# Substitutions in a minibinder against a YbjN domain-containing protein

The target was a bacterial YbjN domain-containing protein.

Target sequence: MNPALKAVRDYLESKGIKFEETAPNTIWFSLLVPTPETQGMPNRVVSCSIRIPQAIIQTLNFTVAVMAVELTDELFEHITSFFMRYQSTELKVGRIVVQPDGSILYHYCQFLGSGGNVDRFSVAAMITTAIIEISSIYKAKDDALRVLPKPTVSHFGLA

Starting binder sequence: MTEDELLDRMFEEALAWLREEVGPEENAPAPRTPLQHILLAVIGGVGEVTPDGELVVHDEERARRIFKRAARAYLRAQRRR

Predicted starting complex, target first:
Amino acid sequence: MNPALKAVRDYLESKGIKFEETAPNTIWFSLLVPTPETQGMPNRVVSCSIRIPQAIIQTLNFTVAVMAVELTDELFEHITSFFMRYQSTELKVGRIVVQPDGSILYHYCQFLGSGGNVDRFSVAAMITTAIIEISSIYKAKDDALRVLPKPTVSHFGLA
Amino acid sequence: MTEDELLDRMFEEALAWLREEVGPEENAPAPRTPLQHILLAVIGGVGEVTPDGELVVHDEERARRIFKRAARAYLRAQRRR
Repeated sequence: MNPALKAVRDYLESKGIKFEETAPNTIWFSLLVPTPETQGMPNRVVSCSIRIPQAIIQTLNFTVAVMAVELTDELFEHITSFFMRYQSTELKVGRIVVQPDGSILYHYCQFLGSGGNVDRFSVAAMITTAIIEISSIYKAKDDALRVLPKPTVSHFGLA
Repeated sequence: MTEDELLDRMFEEALAWLREEVGPEENAPAPRTPLQHILLAVIGGVGEVTPDGELVVHDEERARRIFKRAARAYLRAQRRR
């Protein structure tokens, strides 16, 4: 077993977090994450994976499927532009990926040390920071949708 | 069975899995399949878990539409040669 994945497994076990290892070099789990409205009470289930891709330079990849929304082409461009700006000022370690199918992901990646190792404290920091950053994404999405111009426009000259 | 009927069944099965596996307190199930992953992402946008461990889906028809779109893409990628 890769030492970095062992460190992740040990962390999840220490926190009582259930996980599955059905895919090679991958750990799947879920987290309960609070939204800002709940004053810290966890109310959202997010799907998580931590994996080490087969590559010459090995990295630990942490991906969270935060939510999926219905997108039109207009909404996709708006949401993508909003989160590109949002993450540059509001996220410290992760980044947001908006996919054309409406999936909104949180992604974090770090290089592995010699022998495929990872610092134990960086695993804990990765997951706890992700919970904080993901919690804010729910509010940011609502803000992004609130500022979207609504198409209640009459055609020019036809009003 | 049509593709649309298959996708509806997949949604119903994934949703039933999540409703049964979600429990009281901070108990979140681990997804075992890509369809379960897709459902969790969908629920993140339109649902929540109560303190009693019950799943509330605020707009099940919207959840179904989003799920079916993502699941269709997954199935077509799986059938690719």

Every structure and binding outcome below was computed, and none was measured experimentally.

## 1. E26K + R69M

Binder E26 lay in a loop and R69 in helix 3, neither with assignable contacts because the starting design had no reliable pose. The candidate was predicted to bind worse. Its placement was also uncertain, leaving no structural explanation, and the starting design remained the current lead.

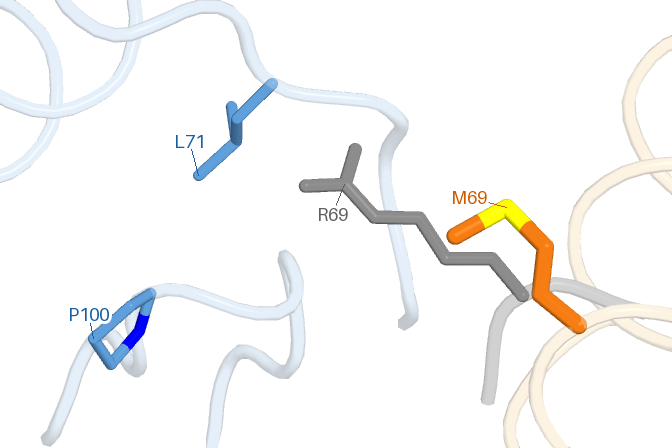
R69M near target L71 and P100, with the old side chain gray, the new one orange and target residues blue, as in all close-ups. The close-ups each come from a single predicted structure, whose polar contacts are dashed; only those that persist from model to model count as bonds in the text.

## 2. P31M

Binder P31, in the loop before helix 2, likewise had no dependable contacts. Computed binding went down with methionine, which was dropped. Removing proline can loosen a loop, but without a credible pose that remained a guess.

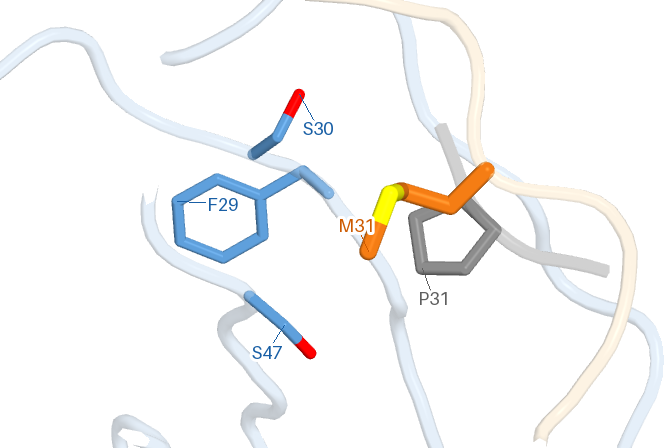
P31M near target F29, S30 and S47.

## 3. A70L

Binder A70 was a small helix 3 residue with no established partner. With leucine there, the design was predicted to bind far better and became the current lead. The complex now had a well-defined pose, with L70 against target D101. The larger nonpolar side chain may have helped seat the helix, although one contact hardly explained so large a gain.

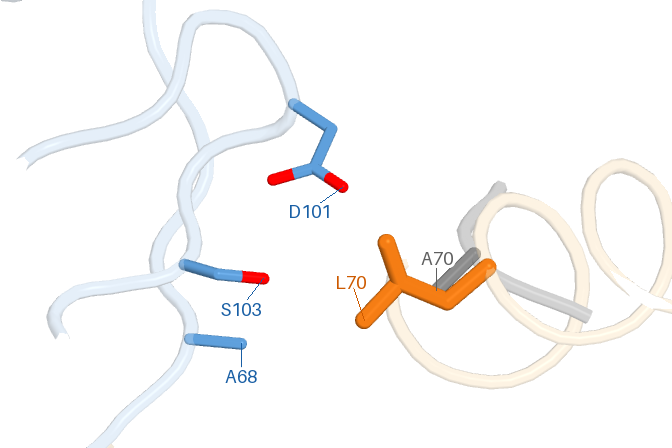
A70L near target A68, D101 and S103.

## 4. A28Y

In the binder loop, A28 rested on target S30 and L31. The tyrosine candidate was expected to be a much weaker binder and was discarded. Y28 touched target L32 instead, while binder A30, P31 and P34 lost contacts with target K18, F29 and W28, respectively. The ring was probably too bulky to let the loop lie against this strand.

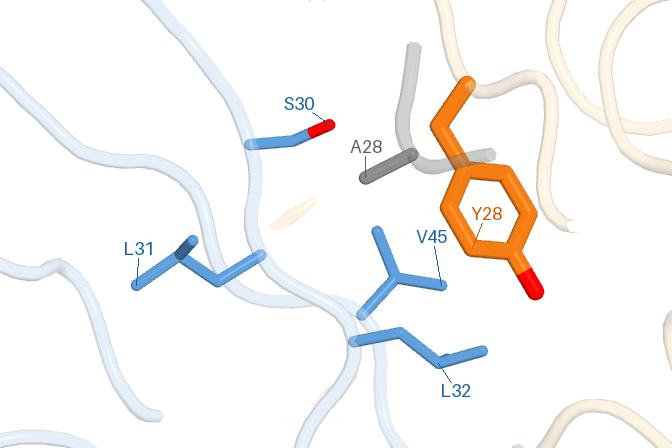
A28Y near target S30, L31, L32 and V45.

## 5. A30I

Binder A30, in the same loop, touched target K18 and F19. Computed binding fell sharply, so alanine stayed. I30 met target K18 and E20, and binder E48 gained a salt bridge to target R44, but binder P31, R32 and P34 lost packing contacts. A branched side chain seemed to displace the neighboring loop residues.

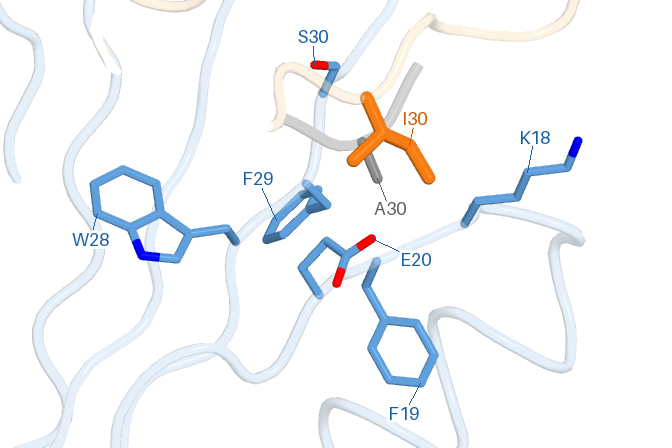
A30I near target K18, F19 and E20.

## 6. P31A + R32E

Binder P31 sat against target F29, while its loop neighbor R32 leaned on target E20 and made a backbone hydrogen bond to T22. The pair was predicted to bind far worse and was set aside. No reliable pose remained. A looser loop or repulsion between E32 and target E20 could have been responsible.

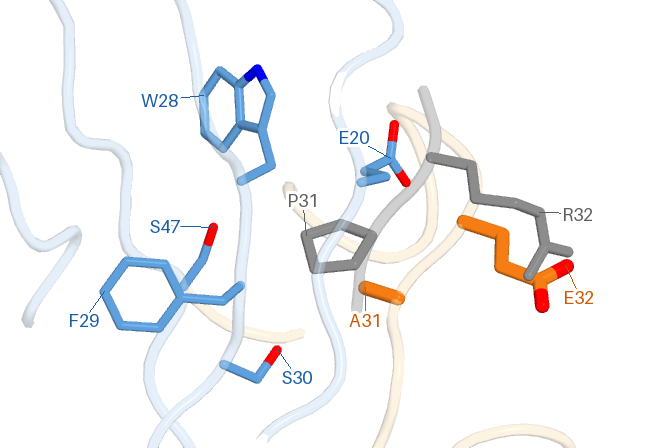
P31A + R32E near target E20, W28, F29 and S30.

## 7. V22A + R32E

Binder loop residue V22 only grazed target V45, and R32 contacted target E20 and T22. This candidate was expected to be a far weaker binder, leaving the current lead in place. The pose again became uncertain. Sharing R32E with the previous candidate made the charge reversal a suspect, though it was never tested alone.

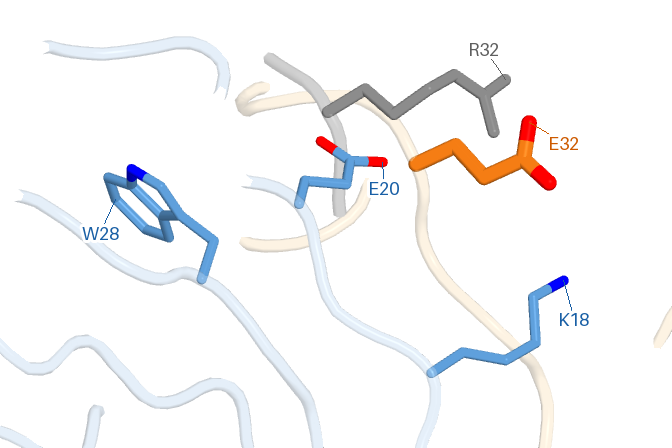
R32E near target K18, E20 and W28.

## 8. L40M

On binder helix 2, L40 lay against target V45 and S47. Computed binding was essentially unchanged, and leucine was retained. M40 kept both partners amid small gains and losses nearby, suggesting that this patch accepted either nonpolar side chain of similar size.

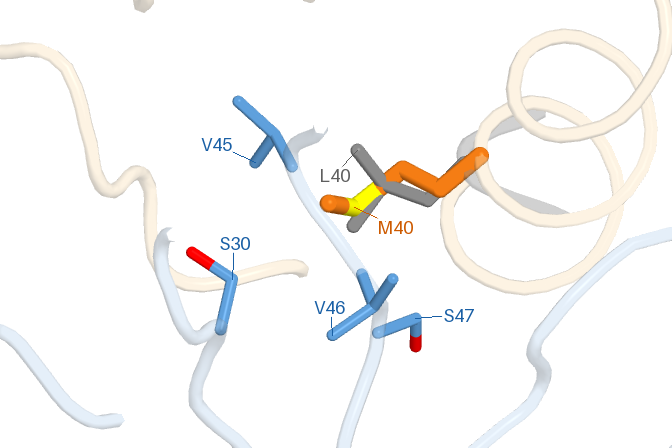
L40M near target V45, V46 and S47.

## 9. A28Y + P34I

Binder A28 touched target S30 and L31, and P34, early in helix 2, touched target W28. Together the substitutions were predicted to bind much worse, and neither was kept. The binder shifted: I34 still reached W28, but Y28 had no lasting partner and binder P29 lost its backbone hydrogen bond to target S30. New helix 2 contacts evidently did not compensate. Tyrosine's earlier result made it a plausible cause.

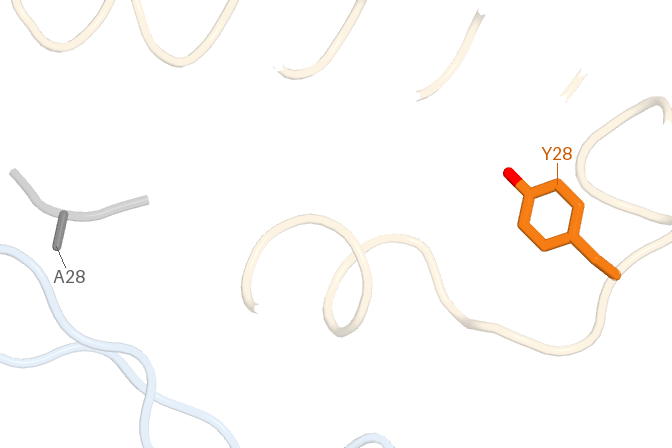
A28Y, with the old binder laid onto the new pose and no target residue close enough to draw.

## 10. A41Q

Binder A41, in helix 2, made a backbone-to-backbone hydrogen bond with target A68. Computed binding went up with glutamine, and this candidate became the current lead. Q41 packed against target A65, M67 and A68, and hydrogen-bonded to the M67 backbone and to S103. Binder G44 also gained a backbone hydrogen bond to target Y138. Glutamine probably suited the site because its length filled space while its amide reached polar groups on two strands.

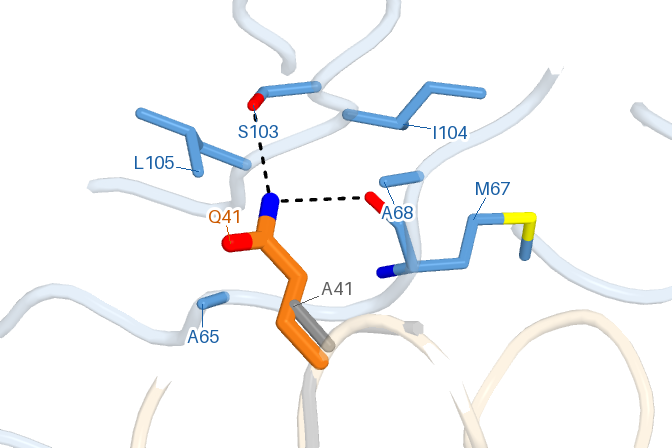
A41Q near target A65, M67, A68 and S103.

## 11. G44S + R69T

Binder G44, in helix 2, made backbone hydrogen bonds to target R44 and Y138, while R69 bonded to the backbone of target V69 and D101. The candidate was expected to be a weaker binder and was not adopted. S44 kept only the R44 bond, T69 had no persistent contact, and binder R62 lost target E70. Threonine was probably too short to replace arginine, but serine may also have contributed.

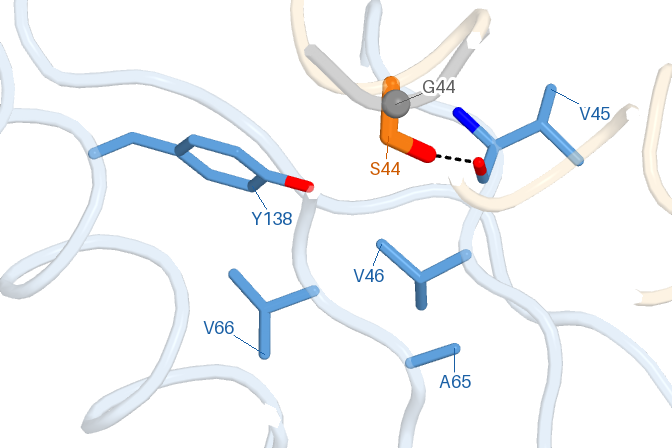
G44S near target V45, V66 and Y138.

## 12. A30G + G44A

Binder A30 touched target K18, F19 and E20, and the G44 backbone bonded to target R44 and Y138. This combination was predicted to bind better and took over as the current lead. A44 kept the R44 bond and packed against Y138, while G30 only brushed K18. The loop traded contacts with target E20, W28 and F29 for new ones with S30, L32 and V45. Alanine may have steadied the helix and glycine freed the loop, but their contributions could not be separated.

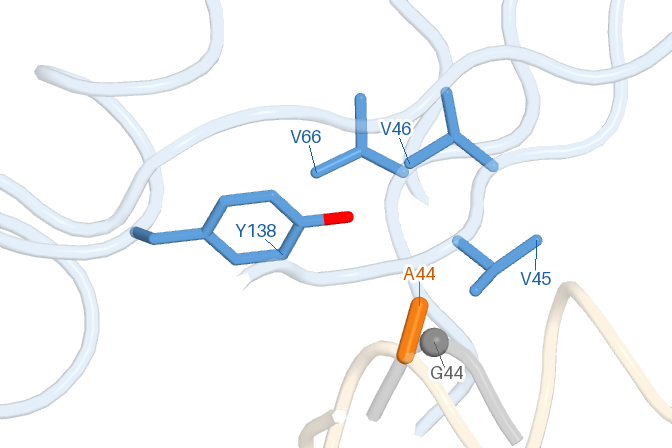
G44A near target V45, V46, V66 and Y138.

## 13. V49Q

Binder V49, in strand 1, paired with target N43 through a backbone-to-backbone hydrogen bond. Computed binding dropped steeply, and valine stayed. The candidate had no trustworthy pose. Glutamine could in principle make the same bond, so valine's strand preference or nonpolar packing may have been what mattered.

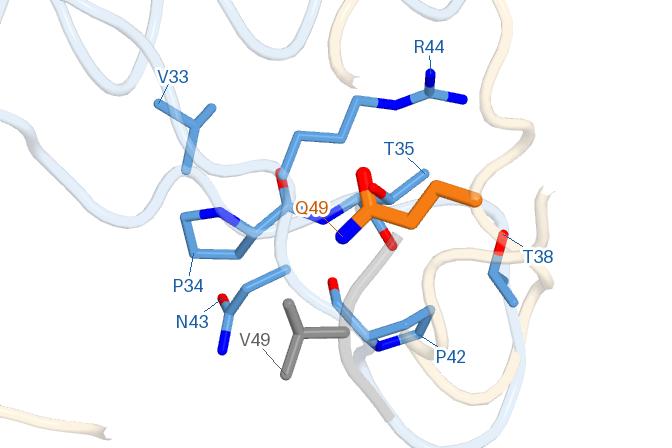
V49Q, laid onto the earlier design's pose, near target P42, N43 and R44.

## 14. A28V + P31A

In the binder loop, A28 contacted target S30, L31 and L32, and P31 contacted S30. A much weaker binder was expected from this pair, so it was dropped. V28 retained only S30, which A31 scarcely reached. Binder R32 gained a salt bridge to target E20, but H37 lost its packing against target S47 and R69 lost both hydrogen bonds. Either substitution could have reshaped the loop and disturbed the helices.

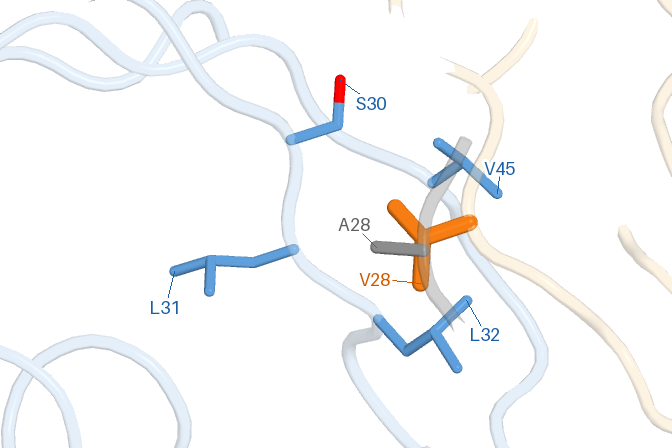
A28V near target S30, L31, L32 and V45.

## 15. R62K

Binder R62, in helix 3, had no consistent target contact. The lysine candidate was predicted to bind about equally well and was not carried forward. K62 touched target E70, while binder A44 lost its packing against target Y138. Keeping the positive charge at this apparently peripheral position seemed to change little.

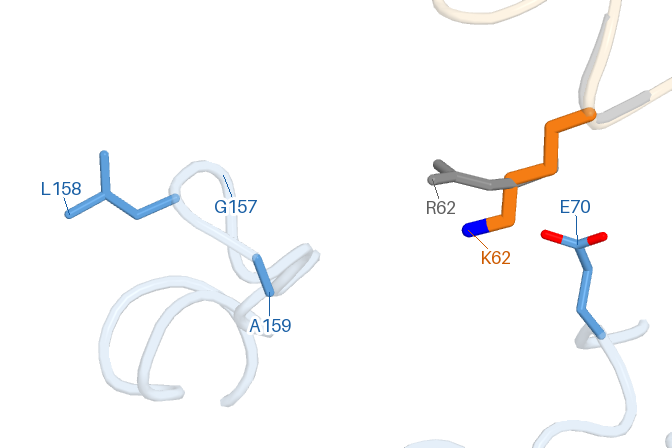
R62K near target E70, G157, L158 and A159.

## 16. E26R + A44Q

Binder E26 lightly touched target L32, while A44 bonded through its backbone to target R44 and rested on Y138. Computed binding went down sharply, and the current lead stood. R26 still only grazed L32. Q44 hydrogen-bonded to target R44, V45 and K141 and packed against V66, M67 and Y138. However, binder V49 lost its bond to target N43, and A28 lost target L31 and L32. Glutamine may have wedged the interface apart, although E26R could not be excluded.

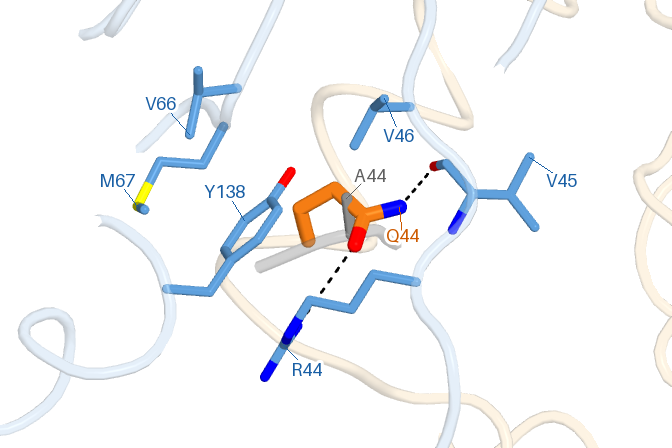
A44Q near target R44, V45, V66, M67 and Y138.

## What the predictions favored

The best design was candidate 12, carrying A30G + A41Q + G44A + A70L. It had a confidently modelled interface and was predicted to bind far better than the starting design.

Final binder sequence: MTEDELLDRMFEEALAWLREEVGPEENAPGPRTPLQHILLQVIAGVGEVTPDGELVVHDEERARRIFKRLARAYLRAQRRR

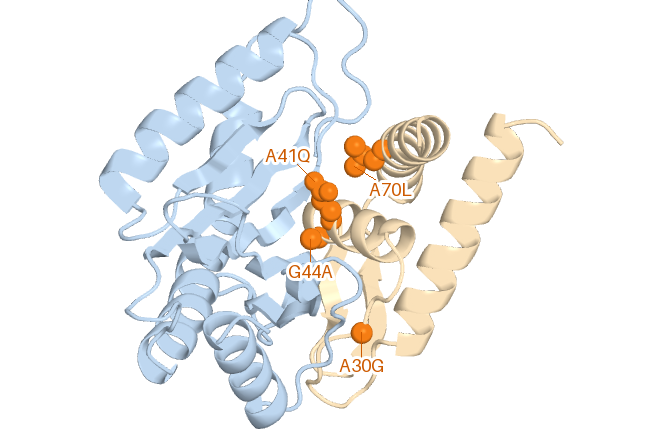
The final complex, with the target pale blue, the binder pale orange and side chains that differ from the start shown as orange spheres.

The clearest predicted preferences were for leucine at binder position 70, against target D101, and glutamine at 41, bridging target M67 and S103. Each helped as a single substitution. Elsewhere on helix 2, H37 contacted target W28 and S47, and position 40 accepted leucine or methionine over target V45 and S47. On helix 3, I66 covered target A68 to E70, R65 formed a salt bridge with E70, and the long R69 reached the target backbone. Binder V49 supported backbone pairing with target N43.

The predictions also favored small residues at binder positions 28, 30 and 44, and keeping P31, although the evidence at 44 came only from paired substitutions. They argued against bulk at 28 or 30, glutamine at 49 and, less certainly, an acidic residue at 32 near target E20. Extra contacts from one side chain brought no predicted benefit when the loop and strand lost theirs.